User: A binder for this site on a bacterial PadR family transcriptional regulator has to deal with tyrosine rings, aliphatic side chains and exposed glycine backbone, all close to positively charged residues. What chemistry suits such a mixed surface?

Target sequence: MNDKMLKKYLPLSEATFYTLLSLTKPMHGYAIMQFVENLSGGAVKLGAGTLYGILGKLEKEEIIEIYAEVDRKKSYILTENGRYLLEKELARLNRLVSNANSVLAKGVGF

Starting minibinder, 91 residues: NPPLFAVATAMDAAFEATAGLPPEERRAALRAFADRAERSIERLRRRGVSAEELRPAEEFLRELRRLLAGGPDFLERVEKLIFEGFDQAMN

Folding the sequences together gives this model.
């Protein structure tokens, strides 16, 4: 995945960002819902239909893949493209925070 | 499976629309939505849709009714069932 392809996907929605975070290790779809709600402290709660739509799009675009299917339950994991995308979104967010802190530090003497 | 997808979609919408209700009112509302979904499946049967095509939706609704008749943790179990219904309907 290159910088041209990144423009297609970034910035990520919070829902997509947390979903990718949940898939740094294999995880079942319903467990993703619980993981995201817990990690976000309740700020992000994914409905079943919303998460299904996110997973379907991410799988079609090869950002995630099916890791296993046991007892008719699918588990998912990031692909190499998905790990790269998550890393680049994190870098983007870190630049935003760094720039904001720089501006606010200059203004703190007000 | 179109009938299962339609039922899962309707129940997901109902589950979200009832989020503000006290649990027992929510249980009753979800049961009412399930009743409507069952009538929709019966209409498809009368129009000649095959038993094989309808079976996944019928199994989904049977399990949904069982969960709505169950204990206090029904909301978490219903939400899980809805997600699994989407997964089954598309794959």
């Amino acid at each position: 995945m290159n910088d041209k392809m990144l423009k297609k996907y970034l910035p990520l929605s919070e829902a997509t960002f947390y979903t990718l975070l949940s898939l740094t290790k294999p995880m079942h779809g319903y467990a993703i819902m619980q993981f995201v709600e817990n990690l976000s402290g309740g700020a992000v709660k994914l409905g079943a239909g919303t998460l299904y739509g996110i997973l379907g799009k991410l799988e079609k675009e090869e950002i995630i893949e099916i890791y296993a299917e046991v007892d008719r339950k699918k588990s998912y994991i990031l692909t190499e493209n998905g790990r790269y995308l998550l890393e680049k979104e994190l870098a983007r967010l870190n630049r935003l925070v760094s720039n904001a802190n720089s501006v606010l530090a200059k203004g703190v003497g007000f | 499976n179109p009938p299962l997808f339609a039922v899962a979609t309707a129940m997901d919408a109902a589950f979200e629309a009832t989020a503000g209700l006290p649990p027992e009112e929510r249980r009753a509302a979800l049961r009412a939505f399930a009743d409507r979904a069952e009538r929709s499946i019966e209409r498809l049967r009368r129009r000649g849709v095959s038993a094989e095509e309808l079976r996944p939706a019928e199994e989904f609704l049977r399990e949904l009714r069982r969960l709505l008749a169950g204990g206090p943790d029904f909301l978490e179990r219903v939400e899980k069932l809805i997600f699994e219904g989407f997964d089954q309907a598309m794959n």

Reply: Every structure and binding outcome here is computed, not measured. The starting binder meets the target mainly through helix 4, with a hydrogen bond from helix 1. Each trial changes the running best and is compared with it.

User: What does p.Glu76Asp/p.Glu79Leu/p.Phe86Pro do in helix 4?

Reply: Predicted binding is weaker. In the starting binder, Glu76 makes a backbone hydrogen bond with target Tyr30, Glu79 touches target Tyr30 and Met33 and pairs with Lys45, and Phe86 covers target Ala48, Gly49 and Tyr52. The variant cannot be placed reliably. Proline may disrupt the helix, though its effect is not isolated.

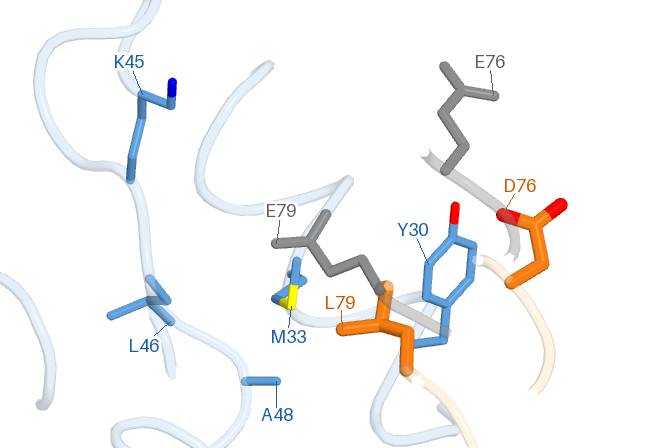
Binder changes p.Glu79Leu/p.Glu76Asp near target Tyr30, Met33 and Lys45, with old side chains gray, new ones orange and target residues blue. In every panel, a dashed line is a polar contact in that particular model; the text counts only contacts that most of the models share.

User: And p.Glu79Asp/p.Glu84Ile/p.Asn91Asp?

Reply: This variant is less likely to bind, by the model, and its position is uncertain. Binder Glu84 in helix 4 and the terminal Asn91 originally just graze target Lys73 and Lys74, respectively. The shorter Asp79 might reach target Lys45 less easily, but any of the changes could contribute.

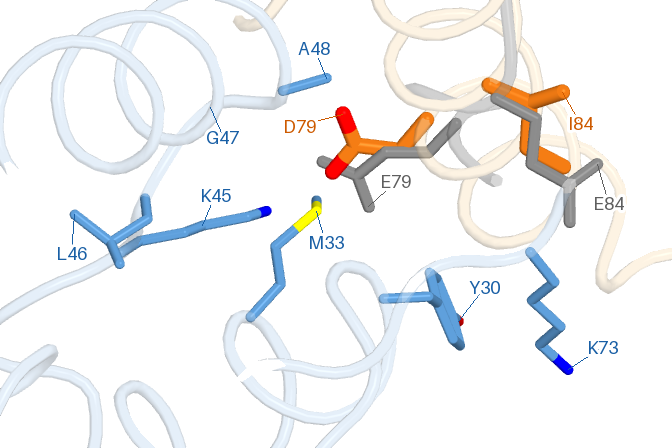
Binder changes p.Glu79Asp/p.Glu84Ile beside target Tyr30, Met33, Lys45 and Lys73.

User: How does p.Lys80Asp/p.Phe83Glu/p.Glu84Asp fare?

Reply: Predicted binding weakens. Binder Lys80 originally rests on target Tyr30, while Phe83 sits among target Gly29, Met33, Ala48, Leu51, Tyr52 and Leu55. No dependable arrangement emerges afterward, but burying a carboxylate in that largely nonpolar pocket would probably be costly.

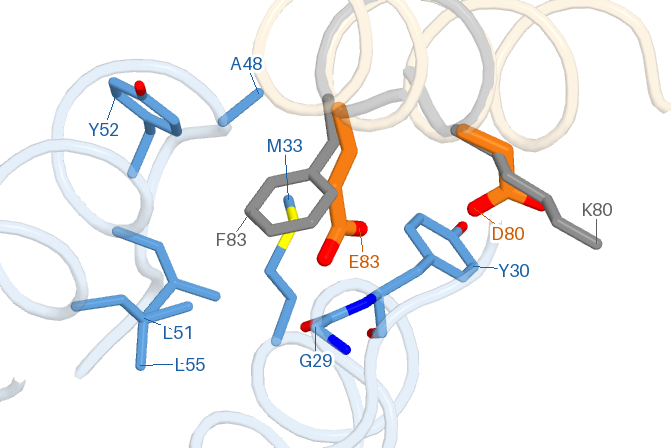
Binder changes p.Phe83Glu/p.Lys80Asp overlaid on the earlier pose, with target Tyr30, Met33, Leu51 and Tyr52.

User: What about p.Glu76Val/p.Lys80Phe?

Reply: The model makes binding less likely. Replacing binder Lys80 removes a positive charge near target Lys73, but valine is a poorer helix former than glutamate, and both new side chains may be too oily for this rim. Their contacts are unresolved.

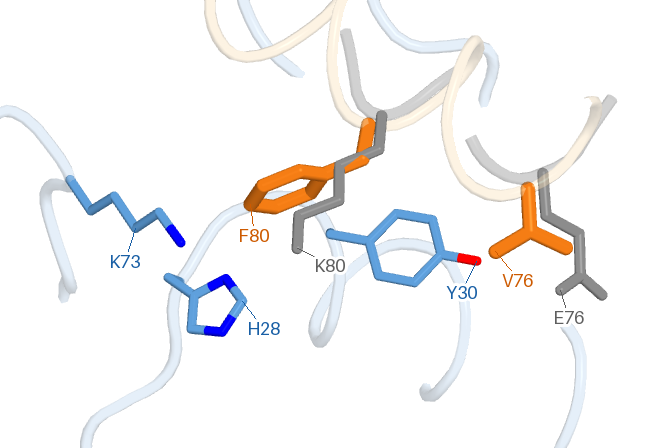
Binder changes p.Lys80Phe/p.Glu76Val near target His28, Tyr30 and Lys73.

User: What happens with p.Glu79Val alone?

Reply: Predicted binding is much stronger, and this becomes the running best. Val79 gives up the salt bridge to target Lys45 but still packs against Tyr30 and Met33. The binder shifts: its Phe15 and Leu75 reach target Tyr30, its Asp12 meets target Ala48, and its Lys80 leaves target Tyr30 and Lys73. A compact nonpolar side chain may let the surrounding surfaces fit better.

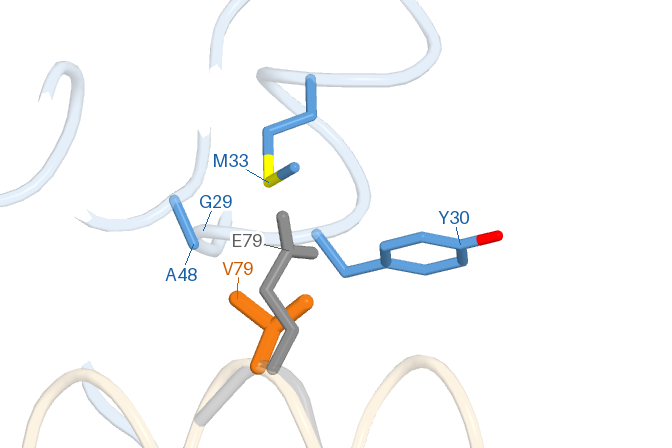
Binder change p.Glu79Val, with the old binder overlaid on the new pose, beside target Tyr30 and Met33.

User: From there, what does p.Asp12Phe/p.Glu76Asp/p.Phe83Ile do?

Reply: It is far less likely to bind, by the model, with no trustworthy placement. In the running best, Asp12 in helix 1 hydrogen-bonds to the backbone of target Ala48 and Gly49, which a phenylalanine side chain cannot do. Binder Glu76 bonds to target His28 and Lys73. Shortening it may strain those links, and Ile83 may fill the pocket poorly.

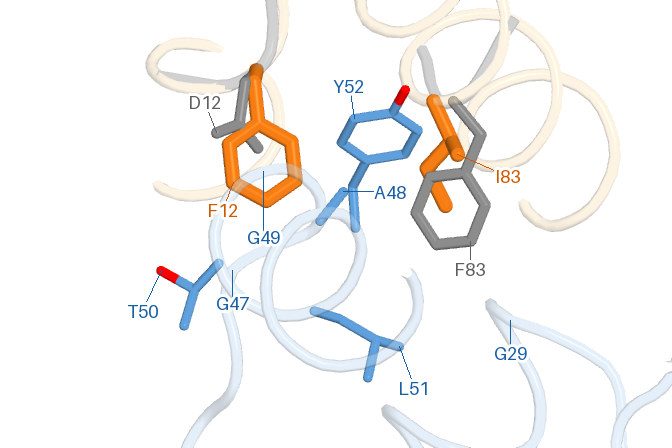
Binder changes p.Phe83Ile/p.Asp12Phe overlaid on the earlier pose, with target Ala48, Gly49 and Tyr52.

User: And p.Arg77Tyr/p.Phe83Trp/p.Phe86His, all in helix 4?

Reply: Predicted binding falls sharply. Binder Arg77 has no lasting target contact, whereas Phe83 and Phe86 both meet target Tyr52. The new geometry is uncertain; tryptophan may crowd the pocket, and histidine may be too polar beside target Gly49.

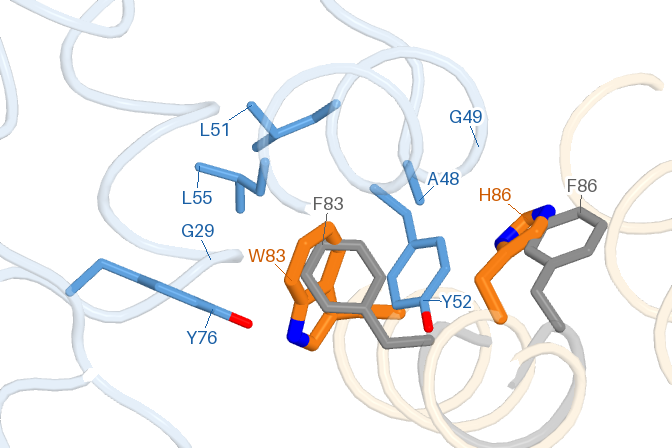
Binder changes p.Phe83Trp/p.Phe86His among target Gly49, Leu51, Tyr52 and Leu55.

User: What comes of p.Glu76Tyr/p.Val79Phe/p.Phe86Ser?

Reply: Binding becomes much less likely in the model, which settles on no clear complex. Tyr76 cannot keep the salt bridge to target Lys73, Phe79 may be bulky where valine meets target Tyr30 and Met33, and Ser86 offers target Tyr52 little surface. These effects cannot be separated.

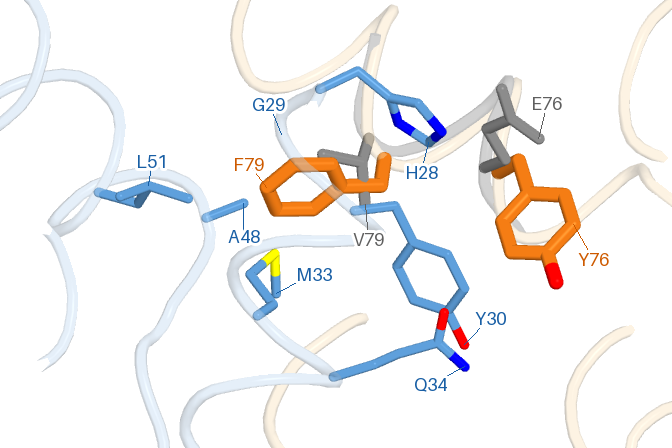
Binder changes p.Val79Phe/p.Glu76Tyr overlaid on the earlier pose, near target His28, Tyr30 and Met33.

User: How about p.Phe15Ile in helix 1?

Reply: Predicted binding is much weaker. Binder Phe15 lies against target Tyr30 and Met33, while Ile15 makes no consistent contact, suggesting that the ring's reach matters in this pose. Binder Asp87 gains a salt bridge to target Lys74, but packing against target Arg72 and Lys73 is lost.

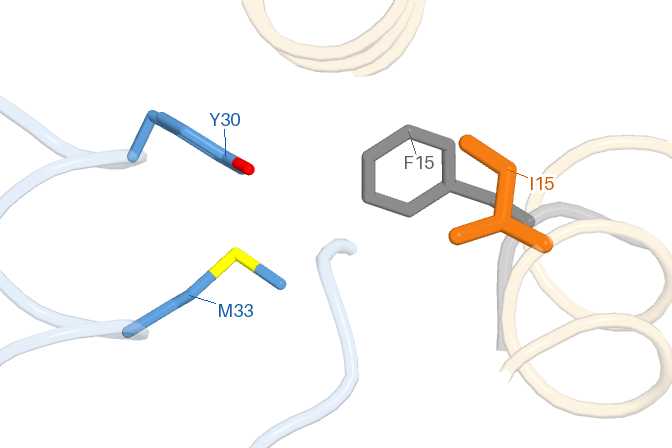
Binder change p.Phe15Ile beside target Tyr30 and Met33.

User: What does p.Arg31Gln/p.Val79Glu/p.Gln88Leu give?

Reply: The design is more likely to bind, by the model, and all three changes carry forward. Leu88 in helix 4 gains contact with target Arg72, restored Glu79 pairs with target Lys45, and position 31 in helix 2 stays off the interface. The pose shifts, so target Tyr30 meets binder Lys80 and Phe83 instead of Phe15 and Leu75. Since valine alone is favored earlier, glutamate's value probably depends on its companions.

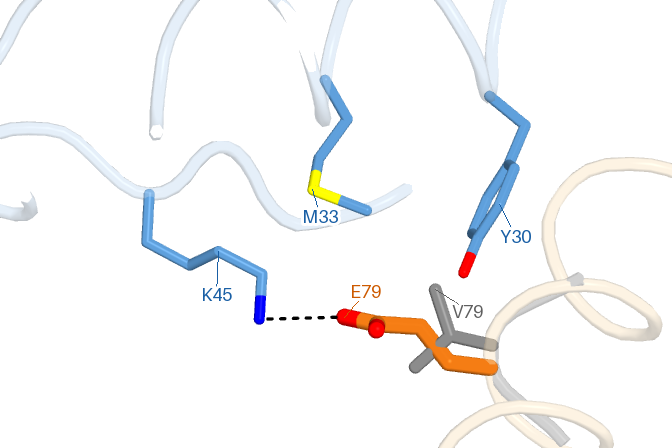
Binder change p.Val79Glu, with the old binder overlaid on the new pose, near target Tyr30, Met33 and Lys45.

User: What about p.Phe83Tyr/p.Met90Val?

Reply: There is a large drop in predicted binding. Tyr83 stays in the pocket, touching target Leu55 but no longer Tyr30 or Ala48; its hydroxyl may be hard to accommodate. Val90, late in helix 4, still meets target Tyr52, but target Lys74 loses backbone hydrogen bonds involving binder positions 87 and 90. Either change could be responsible.

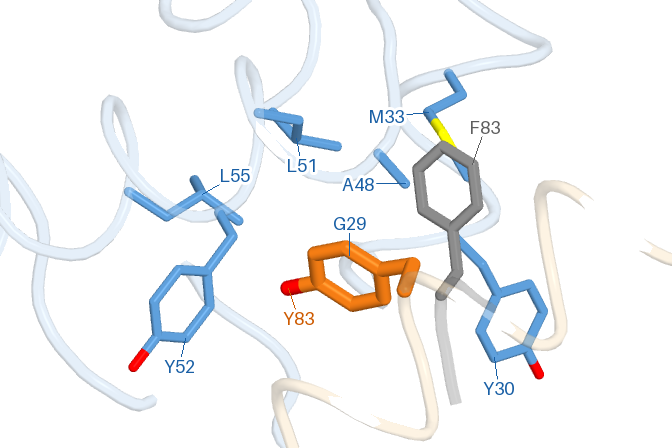
Binder change p.Phe83Tyr among target Gly29, Met33, Leu51, Tyr52 and Leu55.

User: And p.Asp12Phe/p.Lys80Gly/p.Phe83Ile?

Reply: By the model, this is much less likely to bind. The changes remove the carboxylate bonded to target Gly49, the side chain resting on target Tyr30, and the ring in the pocket. Without a credible new arrangement, their shares of the loss are unknown.

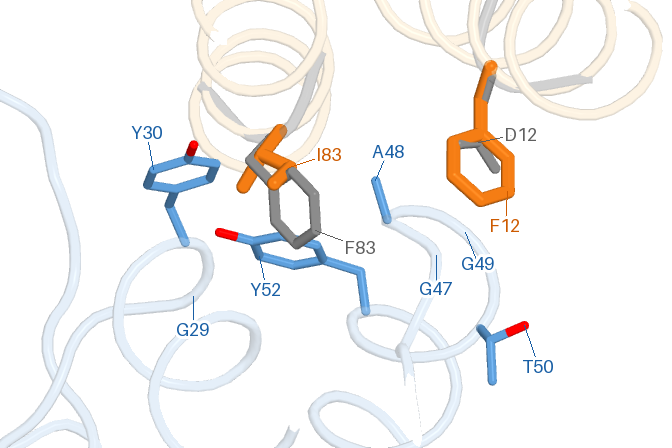
Binder changes p.Phe83Ile/p.Asp12Phe overlaid on the earlier pose, with target Tyr30, Gly49 and Tyr52.

User: What does p.Phe86Arg do by itself?

Reply: It greatly weakens predicted binding. Binder Phe86 covers target Ala48, Gly49 and Tyr52, and with arginine the binder finds no convincing position. Glycine leaves a shallow surface that probably suits a flat nonpolar ring better than a flexible, charged chain.

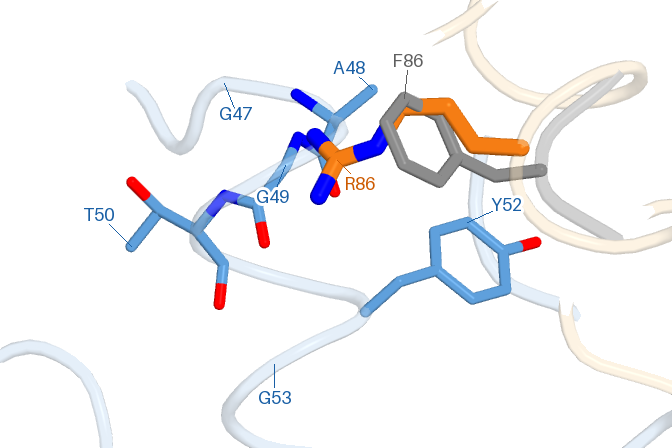
Binder change p.Phe86Arg overlaid on the earlier pose, beside target Ala48, Gly49 and Tyr52.

User: And p.Lys80Gly?

Reply: Predicted binding is far weaker, and the docking becomes uncertain. Binder Lys80 sits near the like charge of target Lys73, but also leans on Tyr30. Losing that packing, or loosening helix 4 with glycine, plausibly outweighs any relief from repulsion.

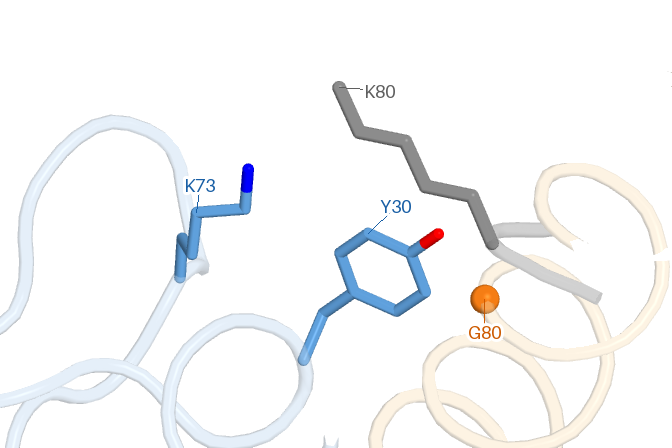
Binder change p.Lys80Gly near target Tyr30 and Lys73.

User: How does p.Arg43Glu/p.Glu76Asp turn out?

Reply: Predicted binding strengthens, making this the running best. Binder position 43 in helix 2 has no persistent contact before or after, and either acid at 76 only brushes target Tyr30. Binder Glu79 stops packing against that tyrosine. The contacts do not explain the gain, though a more negative binder might suit this lysine-bordered site.

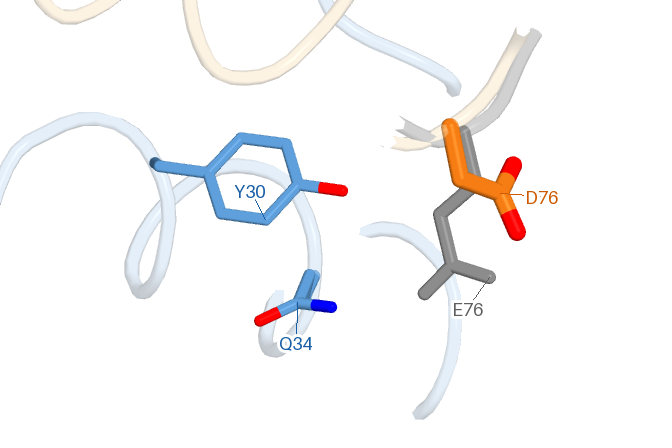
Binder change p.Glu76Asp near target Tyr30 and Gln34.

User: What about p.Asp76Ile/p.Glu79Pro/p.Ile82Met?

Reply: The model finds binding much less likely. Binder Asp76 and Ile82 only skim target Tyr30 and Ala48, respectively, while Glu79 pairs with target Lys45. The new contacts cannot be assigned, but proline removes that charge and may kink helix 4.

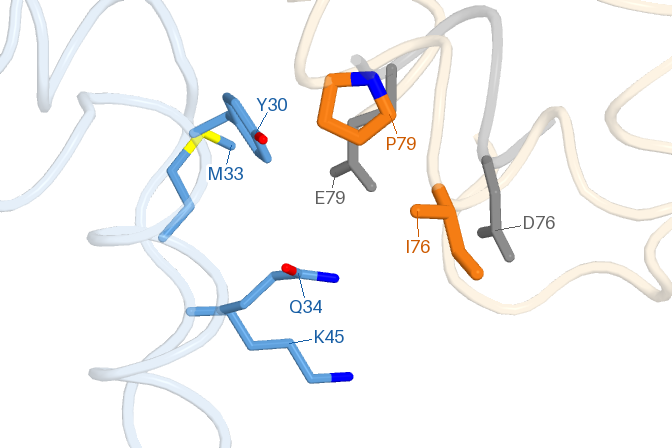
Binder changes p.Glu79Pro/p.Asp76Ile beside target Tyr30, Met33 and Lys45.

User: And p.Ala28Arg/p.Ser40Asp/p.Ile82Leu?

Reply: Predicted binding is stronger, so these changes are kept. Binder positions 28 and 40 in helix 2 make no stable target contact, and Leu82, like isoleucine, only grazes target Ala48. Binder Asp12 gains packing against that alanine, but the contacts do not reveal which change helps.

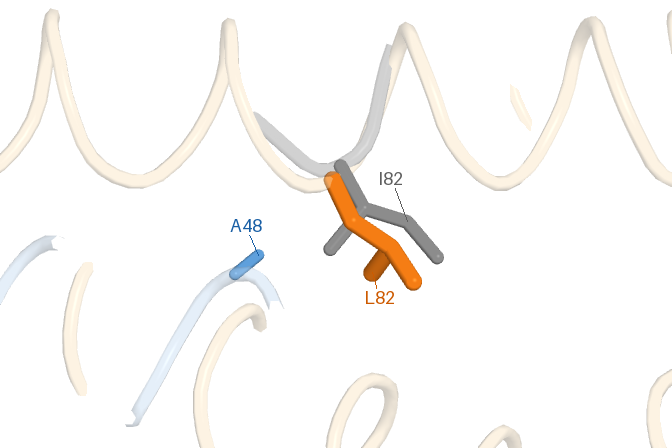
Binder change p.Ile82Leu beside target Ala48.

User: Which design comes out best overall?

Reply: The one just described, which is much more likely to bind than the start, by the model. It carries p.Ala28Arg/p.Arg31Gln/p.Ser40Asp/p.Arg43Glu/p.Glu76Asp/p.Ile82Leu/p.Gln88Leu, and its interface is confidently predicted.

Final sequence: NPPLFAVATAMDAAFEATAGLPPEERRRALQAFADRAERDIEELRRRGVSAEELRPAEEFLRELRRLLAGGPDFLDRVEKLLFEGFDLAMN

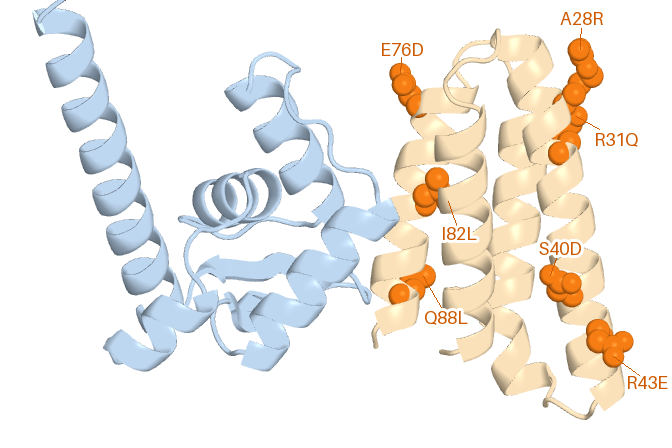
The whole final complex, with the target pale blue, the binder pale orange and side chains that differ from the start as orange spheres.

User: What does this target want from a binder?

Reply: The predictions favor an intact helix 4 presenting phenylalanine at 83, in the pocket around target Met33, Leu51 and Tyr52, and at 86, over target Ala48 and Gly49. Around them, they favor side chains with aliphatic surface: binder Lys80, Leu88 and Met90 against target Tyr30, Arg72 and Tyr52, respectively.

Polar groups complete the modelled interface. Binder Asp12 bonds to the backbone of target Gly49, while binder Asp87, Asn91 and the Met90 backbone engage target Lys74. Binder position 79 depends on context, taking glutamate to pair with target Lys45, or valine in a pose that also relies on binder Phe15.

The predictions disfavor arginine at 86, glycine at 80 and, in the valine pose, isoleucine at 15. They also argue against proline in helix 4 and against replacing Phe83 or Asp12, although that evidence comes only from combined changes.